# A helical minibinder on the surface of a UPF0102 protein

The surface covered by the binder comprised a helix rich in charged residues, neighbouring strands bearing leucines and arginines, and a helical segment presenting a tryptophan beside a histidine. It belonged to the UPF0102 protein BWY09_00232 from unclassified Candidatus Hydrogenedentes.

Target sequence: MKPMWPRREVRKDWQKAEDLAARYLRKKGYMLLHRNLRLDRFEVDIVAKQGDTIVFVEVRSRTYDVISTPEETIRYTKRKHLRAAARRYIAWHGEAGCYYRFDVIGVVMAPESEARIHHIENAFTMAE

Starting sequence of the 93-residue minibinder: MSEEEREYVEEEIESYMRILRIMLRDFRRLVEEPESPIKPEDLLVNIRRYLRSLRELEEETDDPELLRKIRKIIKEFEELEKEVEEEIERRRR

Backbone model:
């Protein structure tokens, strides 16, 4: 059975960005634990582990004309959503000795160049 | 398929194997610990999402060795899906 069309050409830009972010994280030595994890009505793009730290990763697809500040790339309601997902994850997997943080990976895509990765560690915290 | 495509599929297989191990532990905990804060319905939604992704990977892969690995992982997730469905039904009685 063959695909009806080339797979890469029909993927949404956001799916391509997540694949690139996942590959970036693996190259940086992160262990990927989940992708597109659903916890009730909440979703986390990537859950990864770096040493003893569990990292909840939000992936954003950007163009060269995107605003550069991290606060402007993650709206209040999205941060609240991710914190809720993290609290449910921690209840599910809570282990002594683990730390938790939120990262943002911006993937800057352009038609004629290689994608660039902007990795913002500790983009926001559990506290609101 | 290209060497780059093969490497991508191999990386995805390793990632899903790790995810499967985590899900098996989660299910065991859910069944064995009566005060688990985790609902089996949430676990089931996650399993079904992973199965959808794995089936897409299967459709995109033409290397026989990789296909065997993908199909093995799919079968293990399908077995877990059935066990979680049975646990949900048991709790409703």

None of these binders was made or assayed, and all structures and outcomes were computed. Each mutant was built on the running best and compared with it.

## The binder's helices and connecting loop

The first mutant, E12Q/E59L, was predicted to be deleterious. It removed a negative charge from each of helices 1 and 2. Neither it nor the starting design could be placed reliably on the target, so contacts offered no explanation.

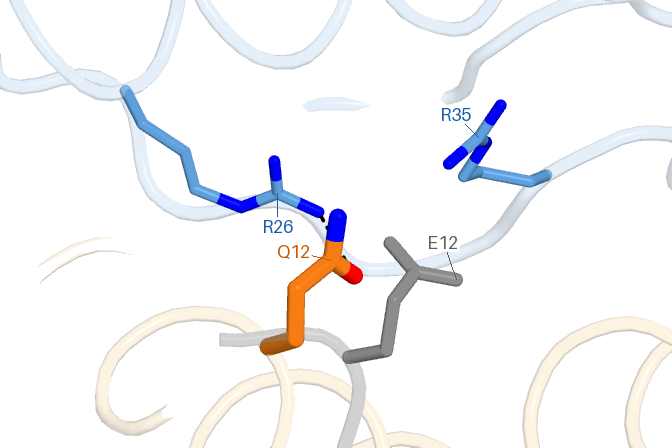
Binder edit E12Q beside target R26 and R35, with the old side chain gray, the new one orange and target residues blue. The close-ups each come from a single predicted structure, whose polar contacts are dashed; some don't hold up in repeat predictions, and the text doesn't count them.

N46Y was inferior to the start by the score. A small amide on helix 2 became a bulky aromatic ring, and the binding arrangement remained uncertain.

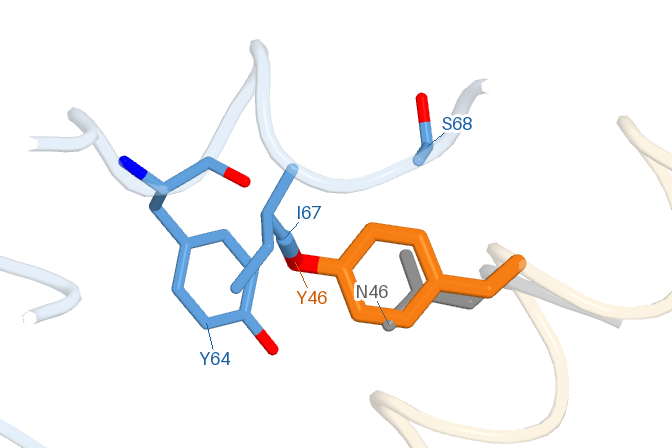
N46Y with target Y64, I67 and S68, the old binder superposed on the new pose.

The pair R18P/R49G was predicted to be deleterious. Proline and glycine both tend to destabilize helices, a possible cost here, although there was no dependable complex to inspect.

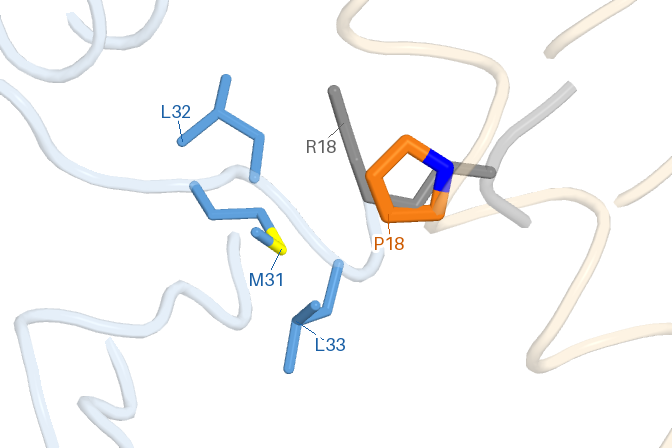
R18P with target M31, L32 and L33.

By the score, N46V was inferior. Valine is branched close to the backbone and lacks asparagine's hydrogen-bonding amide, but with the binder's position unresolved, the cause was unclear.

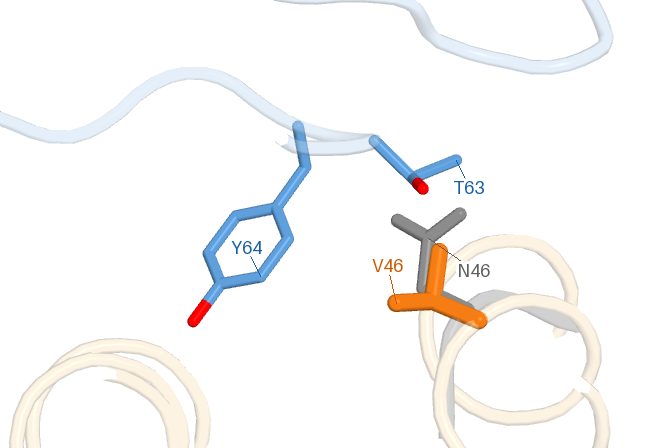
N46V with target T63 and Y64, the old binder superposed on the new pose.

Y8Q was predicted to be deleterious. Exchanging an aromatic ring on helix 1 for a flexible amide produced no trustworthy interface.

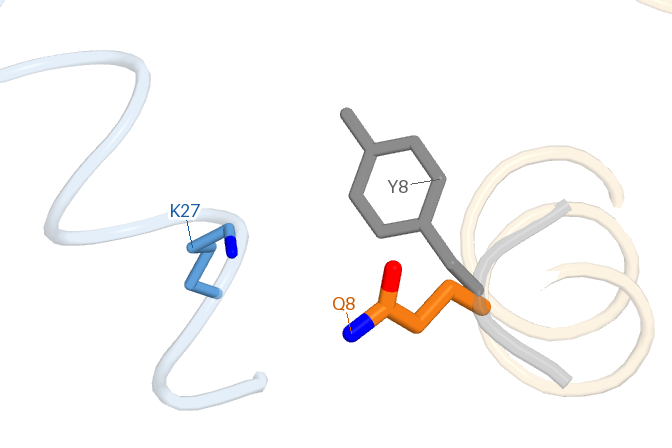
Y8Q with target K27, the old binder superposed on the new pose.

The loop edit P37D proved inferior by the score. It added charge and backbone freedom without settling where the binder sat.

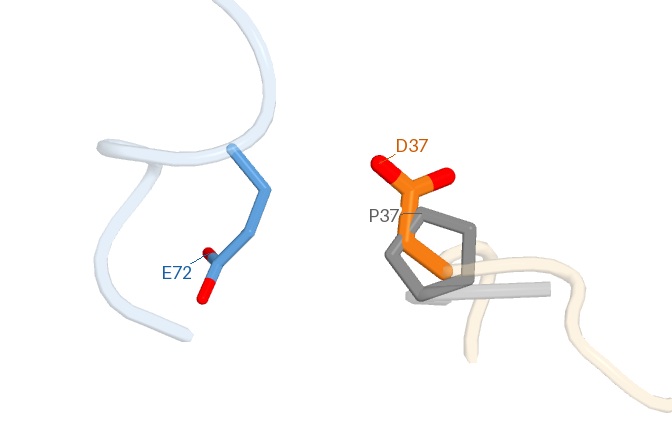
P37D with target E72, the old binder superposed on the new pose.

For E11W/L43E, the predicted effect was deleterious. Helix 1 traded a charge for a large ring, while helix 2 traded a hydrophobic side chain for a charge. No contacts could be assigned, and the start remained the running best.

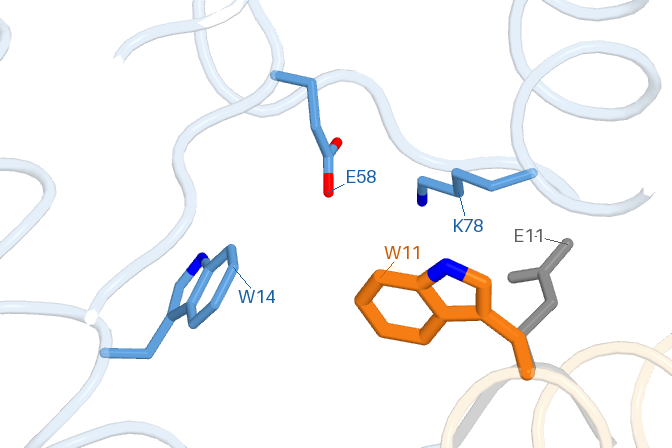
E11W with target W14, E58 and K78, the old binder superposed on the new pose.

## The later turns of helices 1 and 2

M23Q/E60V was predicted to be beneficial and became the running best. The binder now had a credible placement. Its Q23, on helix 1, grazed target H34, while V60, on helix 2, rested against target W5 and W14. Valine plausibly suited those aromatic faces better than a carboxylate, which is costly to withdraw from water. Since the edits arrived together, neither could be credited alone.

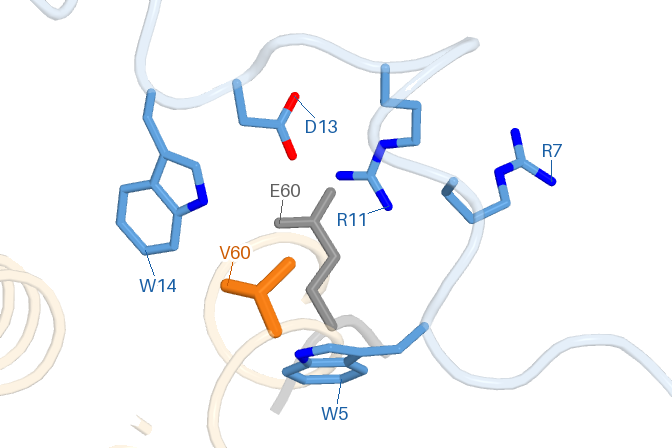
E60V with target W5, R7, R11, D13 and W14.

E59F/D62N was far inferior by the score. Binder E59 had only brushed target W5, and loop residue D62 had no consistent partner, yet the mutant lost its defined placement. Those sparse contacts did not explain the result, though removing negative charge may have lessened attraction to the target's basic N-terminal region.

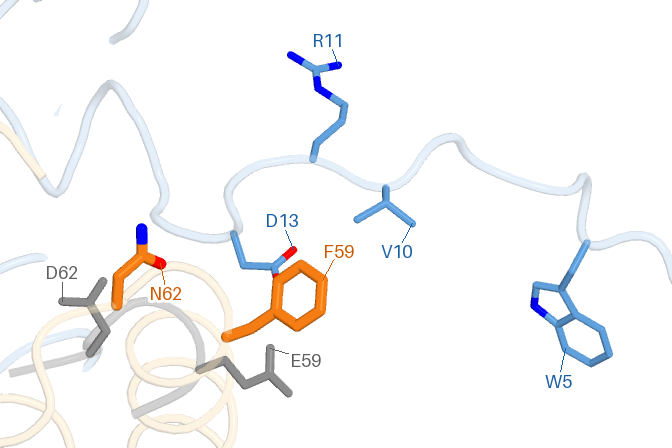
E59F/D62N with target W5, V10, R11 and D13.

## Along the target's strands

L30P/N46I was predicted to be strongly deleterious. Binder L30 had leaned on target W92, while N46 had lain against target R38 and hydrogen-bonded to its backbone. No reliable complex remained. Proline could have distorted helix 1, and isoleucine has no side-chain group for hydrogen bonding, so either edit might have been responsible.

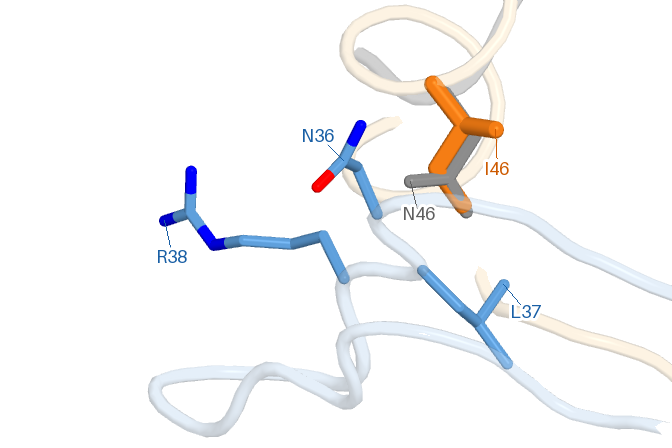
N46I with target N36, L37 and R38, the mutant superposed on the earlier pose.

The single edit R49D gave a far inferior design by the score. Binder R49 had formed a salt bridge with target E43 and a hydrogen bond to the backbone of target N36, despite the nearby positive charge of target R38. With aspartate, the docking became uncertain. A short acid probably could not reach the backbone partner and would repel E43, outweighing any attraction to R38.

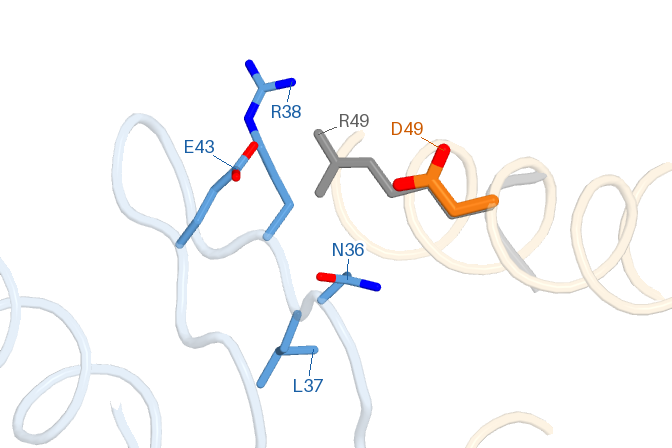
R49D with target N36, L37, R38 and E43, the mutant superposed on the earlier pose.

## The face of helix 1 and the adjoining loop

V9L was predicted to be deleterious. Binder V9 had made glancing contact with target W14, whereas the larger leucine found no lasting partner. Elsewhere, binder E7 gained a salt bridge to target K27, binder I19 met target R35, and binder E12 approached the similarly charged target D19. These mixed changes did not clearly account for the loss.

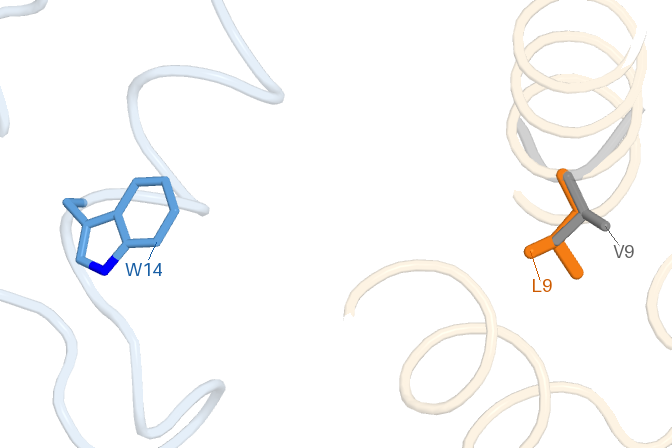
V9L with target W14.

D26I was superior by the score and was carried forward. Binder D26 had both touched and hydrogen-bonded to target W92 and H93. Isoleucine gave up the hydrogen bonds but stayed against both rings, suggesting that nonpolar contact served this patch better than a partly buried charge. A new salt bridge from binder E11 to target R23, and contact between binder I19 and target R35, may also have helped.

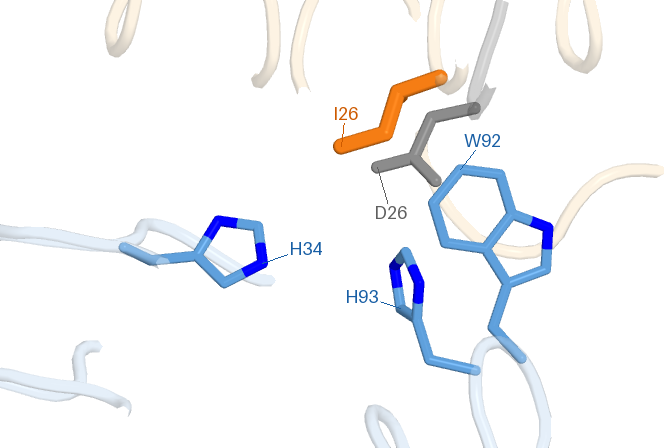
D26I with target H34, W92 and H93.

A strongly deleterious effect was predicted for E12P. Binder E12 had formed salt bridges with target R26 and R35, and the mutant could no longer be positioned with confidence. Proline removed the charge along with a backbone hydrogen-bond donor, so lost ion pairs and a disturbed helix were both plausible causes.

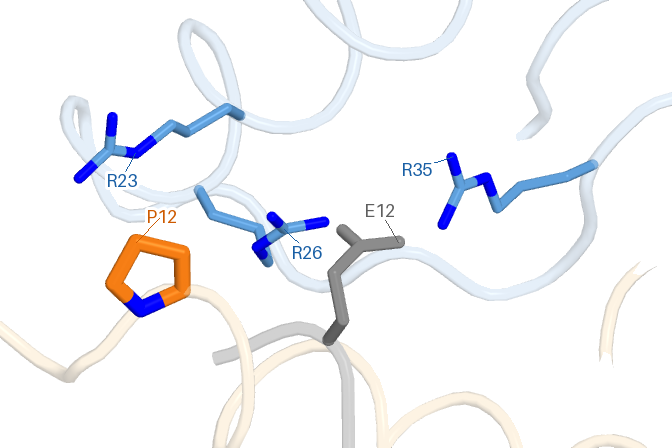
E12P with target R23, R26 and R35, the mutant superposed on the earlier pose.

I22V/I38A was predicted to be strongly beneficial, and both edits joined the running best. Binder V22 kept isoleucine's contact with target L33. In the loop, A38 still met target W92 but no longer reached target L39. Binder S15 settled against target R26, binder I26 lost contact with W92, and binder E12 drew near the acidic target D19. Smaller side chains may have let the binder seat more comfortably, but the contacts explained neither the size of the gain nor which edit supplied it.

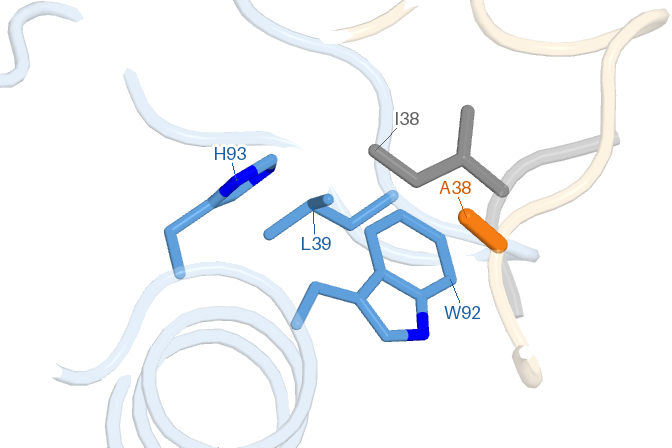
I38A with target L39, W92 and H93.

## Helix 2 against target R38

By the score, D42R/N46T was far inferior. Binder D42 had lain against target R38 and hydrogen-bonded to the backbone of target D40. Binder N46 had fitted against target L37 and R38, bonding to the latter's backbone. The mutant had no dependable placement. Arginine may have been repelled by R38, and threonine may have been too short to replace the amide, but these effects could not be separated.

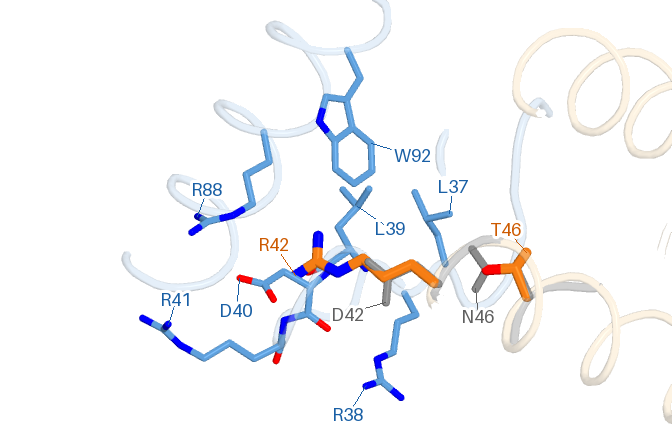
D42R/N46T with target residues including L37, R38, L39 and D40, the mutant superposed on the earlier pose.

N46R was predicted to be strongly deleterious. Arginine preserved the contact with target L37 and the hydrogen bond to the backbone of target R38, but no longer nestled against R38. Binder E5, Y8 and V60 gained contacts with target W5, binder E56 lost its salt bridge to target K16, and binder E12 moved away from target D19. The hydrogen bond alone was apparently insufficient, and a long cation probably fitted poorly beside R38.

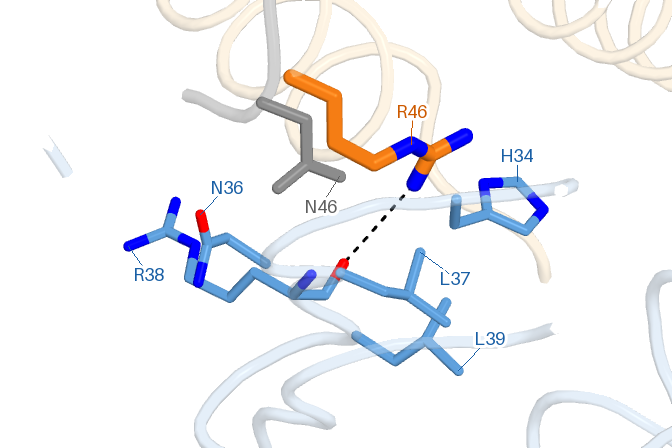
N46R with target H34, N36, L37, R38 and L39.

## The whole interface

The overall best design carried I22V/M23Q/D26I/I38A/E60V. It was far superior to the start by the score, and its interface was confidently predicted.

Final sequence: MSEEEREYVEEEIESYMRILRVQLRIFRRLVEEPESPAKPEDLLVNIRRYLRSLRELEEVTDDPELLRKIRKIIKEFEELEKEVEEEIERRRR

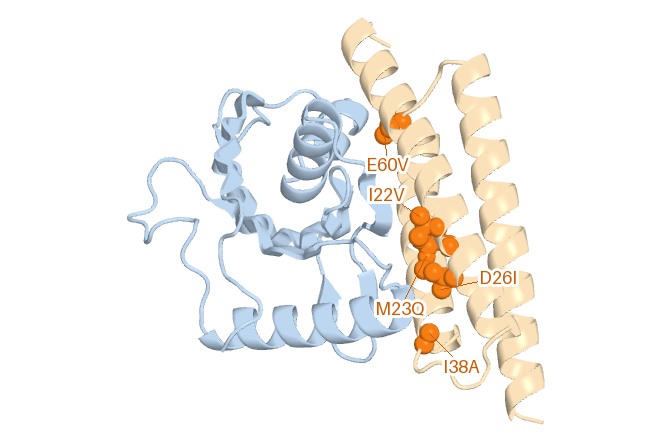
The final complex, with the target pale blue, the binder pale orange and the side chains of I22V/M23Q/D26I/I38A/E60V as orange spheres.

The predictions favored polar side chains on helix 2 that engaged the target's backbone: D42, the compact, neutral N46, and R49, which also reached target E43. Every mutant replacing N46 fared worse. On helix 1, the acidic E7, E11 and E12 complemented the basic patch of target R23, R26, K27 and R35.

Around these polar contacts, the predictions favored small or medium nonpolar side chains: binder V22 on target L33, I26 on target H93, A38 on target W92, and V60, which ended against target V10. Binder Q23 added a hydrogen bond to target H34. Of the retained edits, only D26I was assessed alone. The changes to avoid, on this computed evidence, were proline within the helices, an acid facing target E43, added positive charge beside target R38, and the joint loss of the acids at binder positions 59 and 62.